Mutating a minibinder against UPF0235 protein APZ41_010240

The target is UPF0235 protein APZ41_010240, from Acetobacteraceae.

Target sequence: MSGGRTLFPLAWRVVPEGLELRVRAQPKARRPGITGVVEGADGPRLRVAVSPAPEDGRATRAVVEALAEALRVPPSAITLLAGAASREKTFRIQGEAEGLAAVLEQWA

Starting binder sequence: SLFEAALRIFRRMERRIERRLRRARRTGTPAEIRRVERQSRRLTRQGIRFALYAYEAEPEPTPEMVEQYERLLERLARQ

The predicted pose of the binder on its target:
């Protein structure tokens, strides 16, 4: 109804629980970790390199582990909202939004 | 509120951008300075839009919030 834009200005946005983060998983990487922000068709995404092949839930679990380590939150604070079978994933990260964003800003 | 959190995040981004600009202007080549200036303008526009989107989710904005929102719109319009 309100007709908001479909493009997001940053890879993350503030939500009541903390942040919502949009990710582009890069499977089969030799060194897992956050590698920067890439521009996609629907706006920017945080690129996260992970070791597992893209199949099934392995890539998602690896992304969660990489994010949890980088943000210093438990994996249980990170919930997959969309993209279980896609390299383009969306997560909710529970926590204090300003502190989470401060960490993510180093890759913006 | 979501808008207030987003504004604090944006202000942090602005401080980082400003520090980057100062460093580039002190020690950079003309090309490096221009590159950092272009990146700074882009990031500032993205940060403004980030805060504006958070305002749209605010159910009951205060008069101060409305004022800050309007100033952000003016800044974005000037590019």
């Amino acid at each position: 109804m309100s007709g908001g834009r479909t493009l997001f200005p940053l890879a993350w946005r503030v939500v009541p629980e903390g942040l919502e983060l949009r990710v582009r998983a890069q499977p089969k990487a030799r060194r897992p970790g956050i590698t920067g922000v890439v521009e996609g068709a629907d706006g920017p995404r945080l690129r996260v390199a992970v070791s597992p092949a893209p199949e099934d839930g392995r890539a998602t679990r690896a992304v969660v582990e990489a994010l949890a380590e980088a943000l210093r939150v438990p994996p249980s604070a990170i919930t997959l909202l969309a993209g279980a079978a896609s390299r383009e994933k969306t997560f909710r990260i529970q926590g204090e939004a300003e502190g989470l964003a401060a960490v993510l800003e180093q890759w913006a | 509120s979501l808008f207030e959190a987003a504004l604090r995040i944006f202000r942090r981004m602005e401080r980082r951008i400003e520090r980057r600009l100062r460093r580039a202007r002190r020690t950079g080549t003309p090309a490096e300075i221009r590159r950092v200036e272009r990146q700074s303008r882009r990031l500032t526009r993205q940060g403004i839009r980030f805060a504006l989107y958070a305002y749209e989710a605010e159910p009951e904005p205060t008069p101060e919030m409305v004022e800050q929102y309007e100033r952000l719109l003016e800044r974005l319009a000037r590019q």

Every structure and outcome here is a model's prediction, and none has been measured in an experiment.

Q: Would the F50->W variant hurt the binder's grip on the target?

A: Yes, it is predicted to weaken binding. F50, on the binder's second helix, rests against target L10 and W12. Tryptophan is also aromatic, but its larger ring may not fit there, and the variant cannot be placed reliably on the target. The starting sequence remains the current lead.

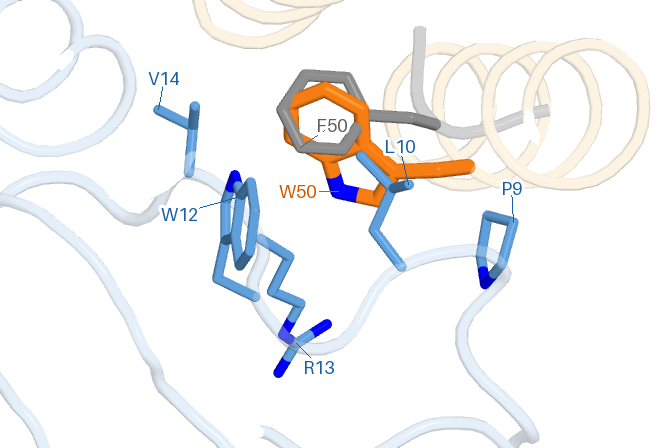
F50->W beside target L10, W12 and V14, with the old side chain gray, the new one orange and target residues blue. Here and below, any dashes link polar atoms that lie close in one sampled model; a bond that most other predictions lack is treated as absent in the text.

Q: R8->E/R12->Y: keep or toss, binding-wise?

A: Toss; predicted binding worsens. Both arginines sit on the binder's first helix and form salt bridges with E98 on a target helix. Losing both positive charges may explain why the variant finds no clear binding position.

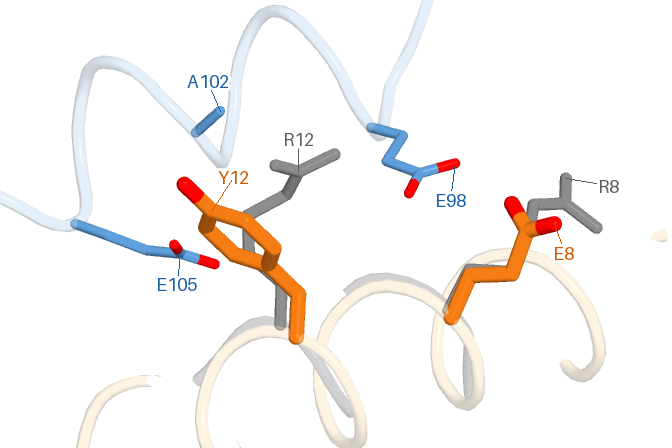
R8->E/R12->Y laid onto the earlier design's pose, near target E98, A102 and E105.

Q: Does Q46->F disrupt the binder's association with the target?

A: Yes, modelled association weakens. Q46, on the binder's second helix, only grazes target loop residues P9 and L10. A rigid ring may suit that spot poorly, though the variant's placement is too uncertain to tell.

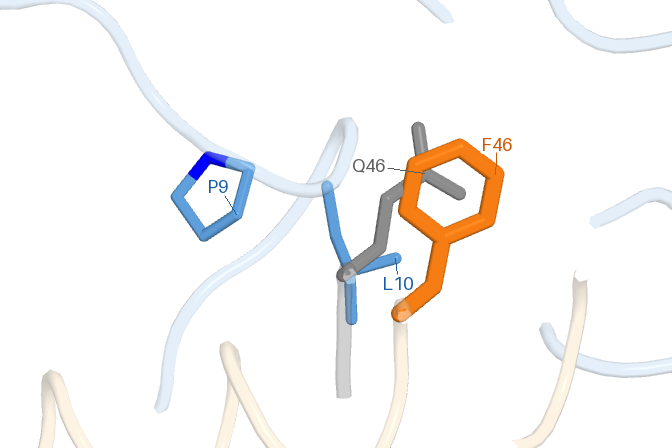
Q46->F beside target P9 and L10.

Q: If I9->T/R16->E were made, would binding to the target suffer?

A: Yes, binding is expected to suffer. On the binder's first helix, I9 nestles against target A97, E98 and A101, while R16 just reaches target E105. Threonine offers less hydrophobic surface, and glutamate could repel E105. No dependable complex emerges, and either mutation could be responsible.

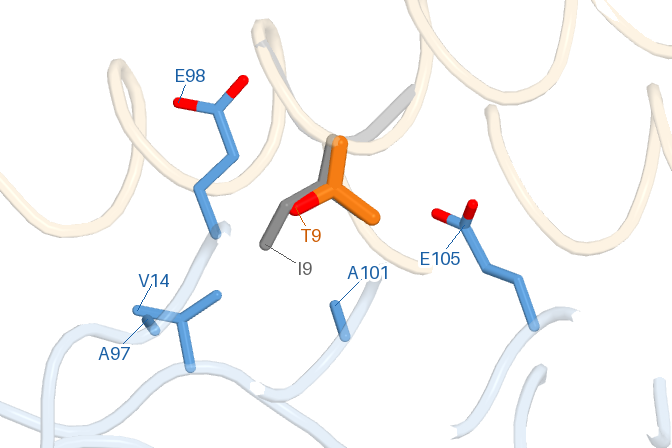
I9->T laid onto the earlier design's pose, near target A97, E98 and A101.

Q: Does F50->Y/Y53->D affect how the binder binds the target?

A: It seems to: predicted binding weakens. The pair adds a hydroxyl to the ring lying against target L10 and W12, and removes a second-helix ring that meets target F8. The variant's position is unresolved, and this design cannot separate the two effects.

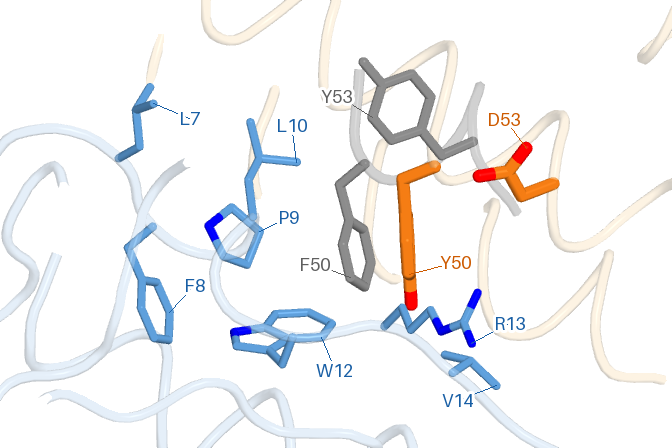
F50->Y/Y53->D beside target F8, L10 and W12.

Q: Is the Q46->I variant better, worse, or the same as the current lead for binding?

A: Worse, by prediction, and its placement is uncertain. Like phenylalanine, isoleucine puts a hydrophobic group near target P9 and L10 without benefit, suggesting that this binder position prefers something polar or flexible.

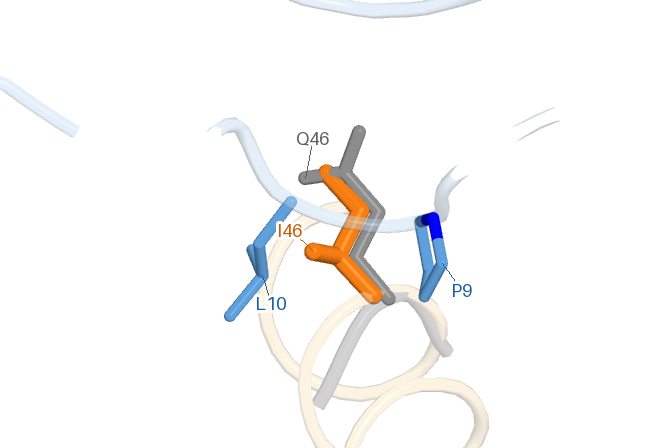
Q46->I laid onto the earlier design's pose, near target P9 and L10.

Q: Would F10->E/M13->Q loosen the binder's grip?

A: Yes, the computed grip loosens. On the binder's first helix, M13 lies against target L10 and E105, while F10 makes no lasting target contact. Glutamine may be a poorer partner for leucine, or glutamate may unsettle the binder's own fold. There is no trustworthy complex to decide between them.

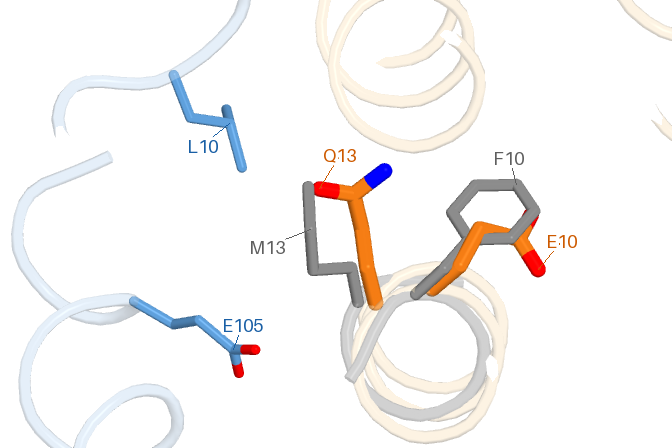
F10->E/M13->Q laid onto the earlier design's pose, near target L10 and E105.

Q: A6->L/R8->K: keep or toss?

A: Toss; modelled binding worsens. A6, on the binder's first helix, brushes target V14, where leucine might be crowded. Lysine keeps the charge facing target E98 but has less reach and fewer hydrogen-bond donors than arginine. With the variant's position unclear, both explanations are tentative.

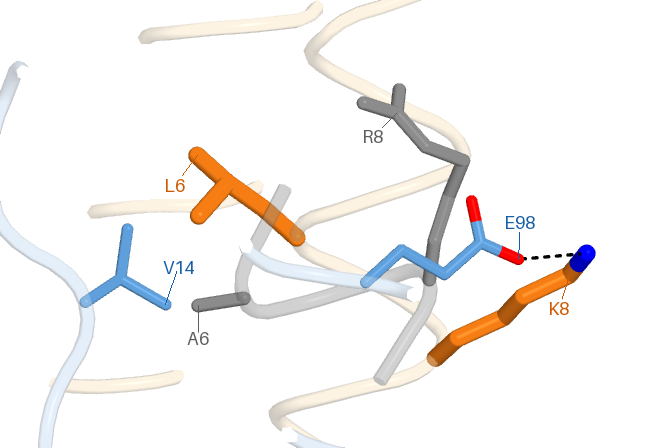
A6->L/R8->K beside target V14 and E98.

Q: Does R8->E alone disrupt association with the target?

A: Yes, association is predicted to weaken, and no clear binding position emerges. The salt bridge from binder R8 to target E98 would give way to two neighboring negative charges. That reversal is costly even with binder R12 intact.

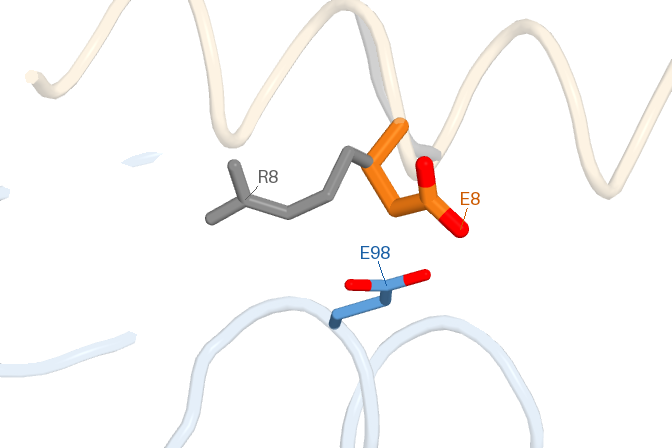
R8->E laid onto the earlier design's pose, near target E98.

Q: If L43->K/Q46->R were made, would binding suffer?

A: No, predicted binding improves, and this design becomes the current lead. Where binder Q46 only skimmed target P9 and L10, R46 forms a salt bridge with E39 on a target strand. One helical turn away, binder L43 had no lasting contact, and K43 grazes target A108. The salt bridge is a plausible explanation, but neither mutation is tested alone.

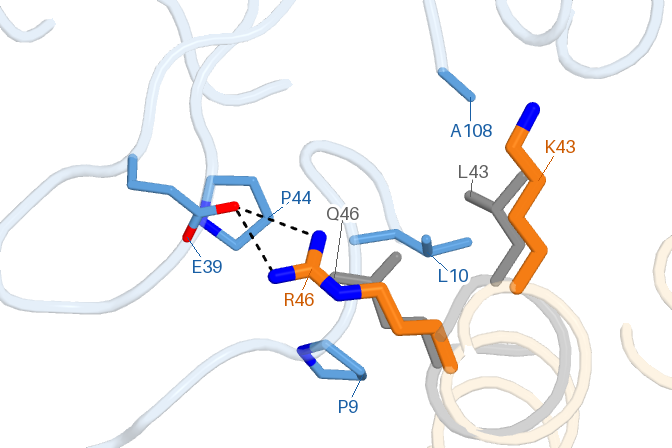
L43->K/Q46->R beside target P9, L10, E39 and A108.

Q: Does F50->L affect how the binder binds?

A: It seems to: computed binding weakens sharply. Leucine is hydrophobic but lacks the broad, flat face that binder F50 presents to target L10 and W12. That may be why this variant cannot be positioned reliably.

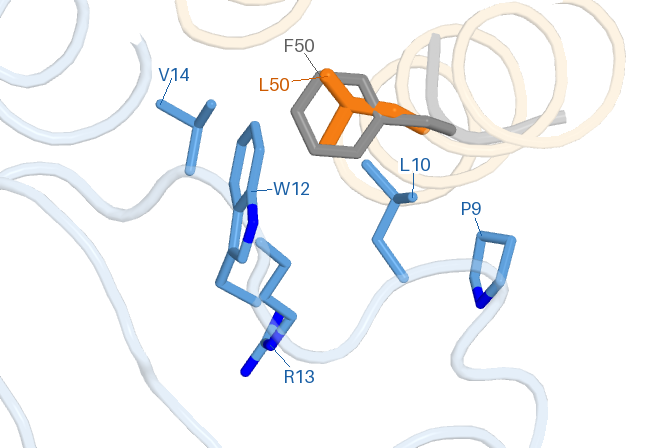
F50->L beside target L10, W12 and V14.

Q: Is A6->T/R46->F better, worse, or the same as the current lead?

A: Far worse, by prediction. Phenylalanine cannot keep the salt bridge to target E39, and threonine adds a branched group, less suited to helices, near target V14. No convincing complex forms. The result fits a useful role for binder R46 without isolating it.

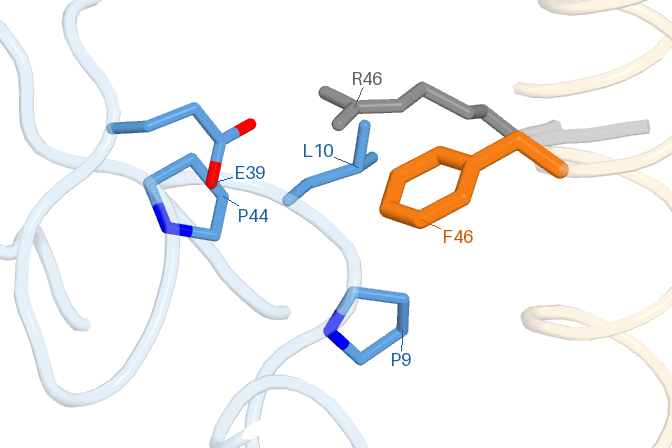
R46->F beside target P9, L10, E39 and P44.

Q: Would Y53->D hurt the binder's grip?

A: No, it is predicted to improve it, and the mutation joins the current lead. Binder Y53 had been lying against target T6, F8 and R13, whereas D53 forms a salt bridge with target loop residue R5. Binder F50 also gains contact with target R13 and V14, so both charge pairing and a closer fit may help. The earlier loss with F50->Y/Y53->D could reflect the tyrosine at position 50 or the different background.

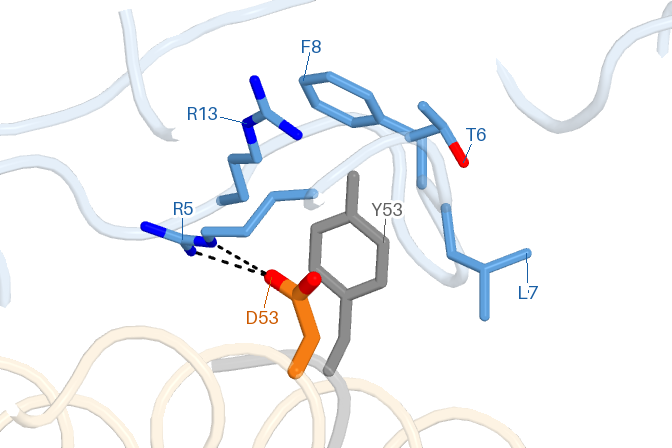
Y53->D beside target R5, T6, F8 and R13.

Q: F50->M: keep or toss, binding-wise?

A: Toss; predicted binding worsens. Methionine still meets target L10 and W12 but loses R13 and V14, suggesting that a thin, flexible chain covers this strand less well than a ring. A new contact between binder I9 and target W12 does not make up the difference.

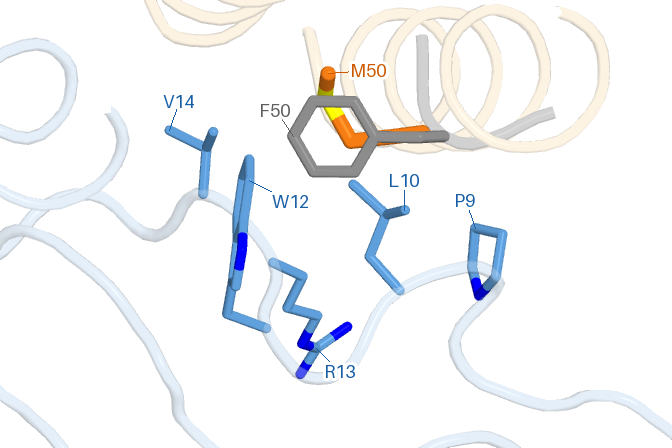
F50->M beside target L10, W12, R13 and V14.

Q: Does F50->L disrupt association now that the binder carries D53?

A: Yes, modelled association weakens, though less severely than before. This time the contacts can be read: leucine keeps target W12 and V14 and picks up P9, but loses L10 and R13. Binder I9 gains target W12, and binder R46 gains target L10, yet these shifts apparently cannot replace the ring.

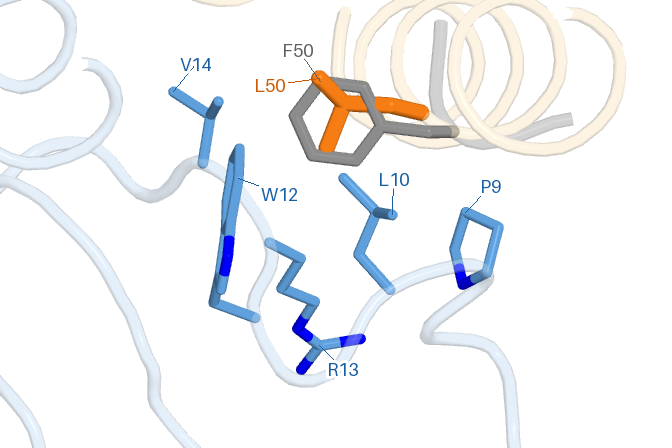
F50->L beside target P9, L10, W12, R13 and V14.

Q: If E56->H were made, would binding suffer?

A: No, binding is expected to improve, and H56 joins the current lead. Neither side chain at this second-helix position holds a lasting contact with the target. The mutation removes a negative charge, but the contacts do not explain the gain.

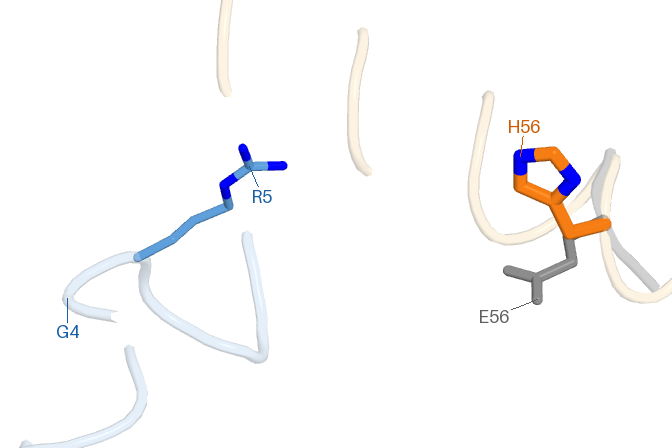
E56->H with target G4 and R5.

Q: Does M13->Y affect how the binder binds?

A: It seems to: predicted binding weakens. Tyrosine meets target L10 and E105 just as methionine does, and binder R12 gains packing against E105. The contacts show no obvious loss, though flexible, nonpolar methionine may simply fit better.

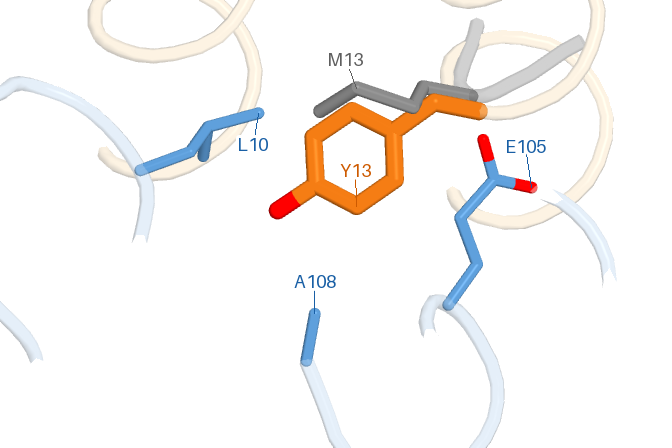
M13->Y beside target L10, E105 and A108.

Q: Is F10->L better, worse, or the same as the current lead?

A: Worse, as computed. Neither side chain touches the target consistently, but binder I9 loses target A97 while binder R12 settles against target E105. F10 may help indirectly, by holding the binder's first helix in position.

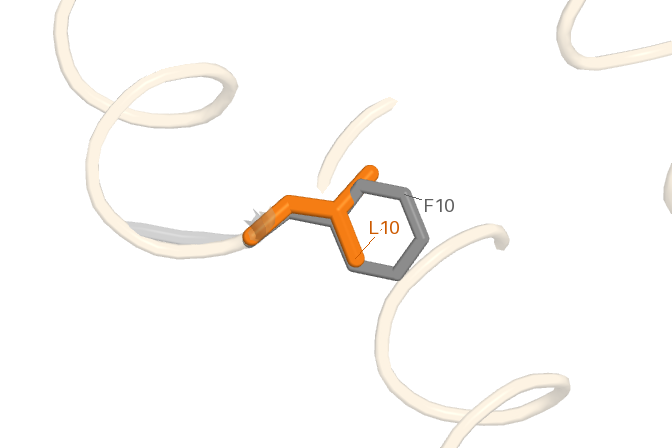
F10->L, with no target residue close enough to be drawn.

The best design overall carries L43->K/Q46->R/Y53->D/E56->H. It is predicted to bind far better than the start, with a confidently modelled interface.

Final binder sequence: SLFEAALRIFRRMERRIERRLRRARRTGTPAEIRRVERQSRRKTRRGIRFALDAYHAEPEPTPEMVEQYERLLERLARQ

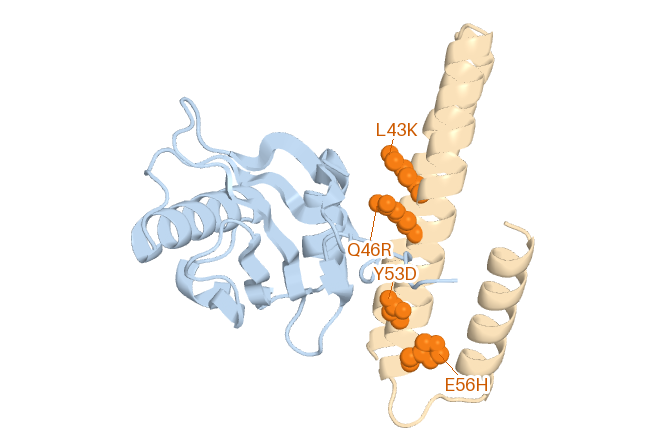
The final complex, with the target pale blue, the binder pale orange and side chains that differ from the start as orange spheres.

The predictions favor hydrophobic contacts flanked by complementary charges. On the binder's first helix, L2 covers target V14, V15 and P16, I9 meets target A97, E98 and A101, and M13 meets target L10 and E105. Arginines suit the acidic target helix: in the final design, binder R8 pairs with E98, R12 pairs with E105, and R16 rests against E105 too.

On the binder's second helix, position 50 favors phenylalanine, which spans target L10, W12, R13 and V14. Position 46 favors an arginine reaching target E39, introduced together with K43, and binder R49 lies against target R5 and P9. Binder D53 and H56 are also favored, although neither is among the final design's steady contacts, so the D53 salt bridge may not persist.

The predictions argue against resizing binder F50, putting hydrophobic side chains at position 46, facing target E98 with a negative charge, or swapping binder M13 for tyrosine. They also favor keeping binder F10, even though it holds no lasting contact with the target.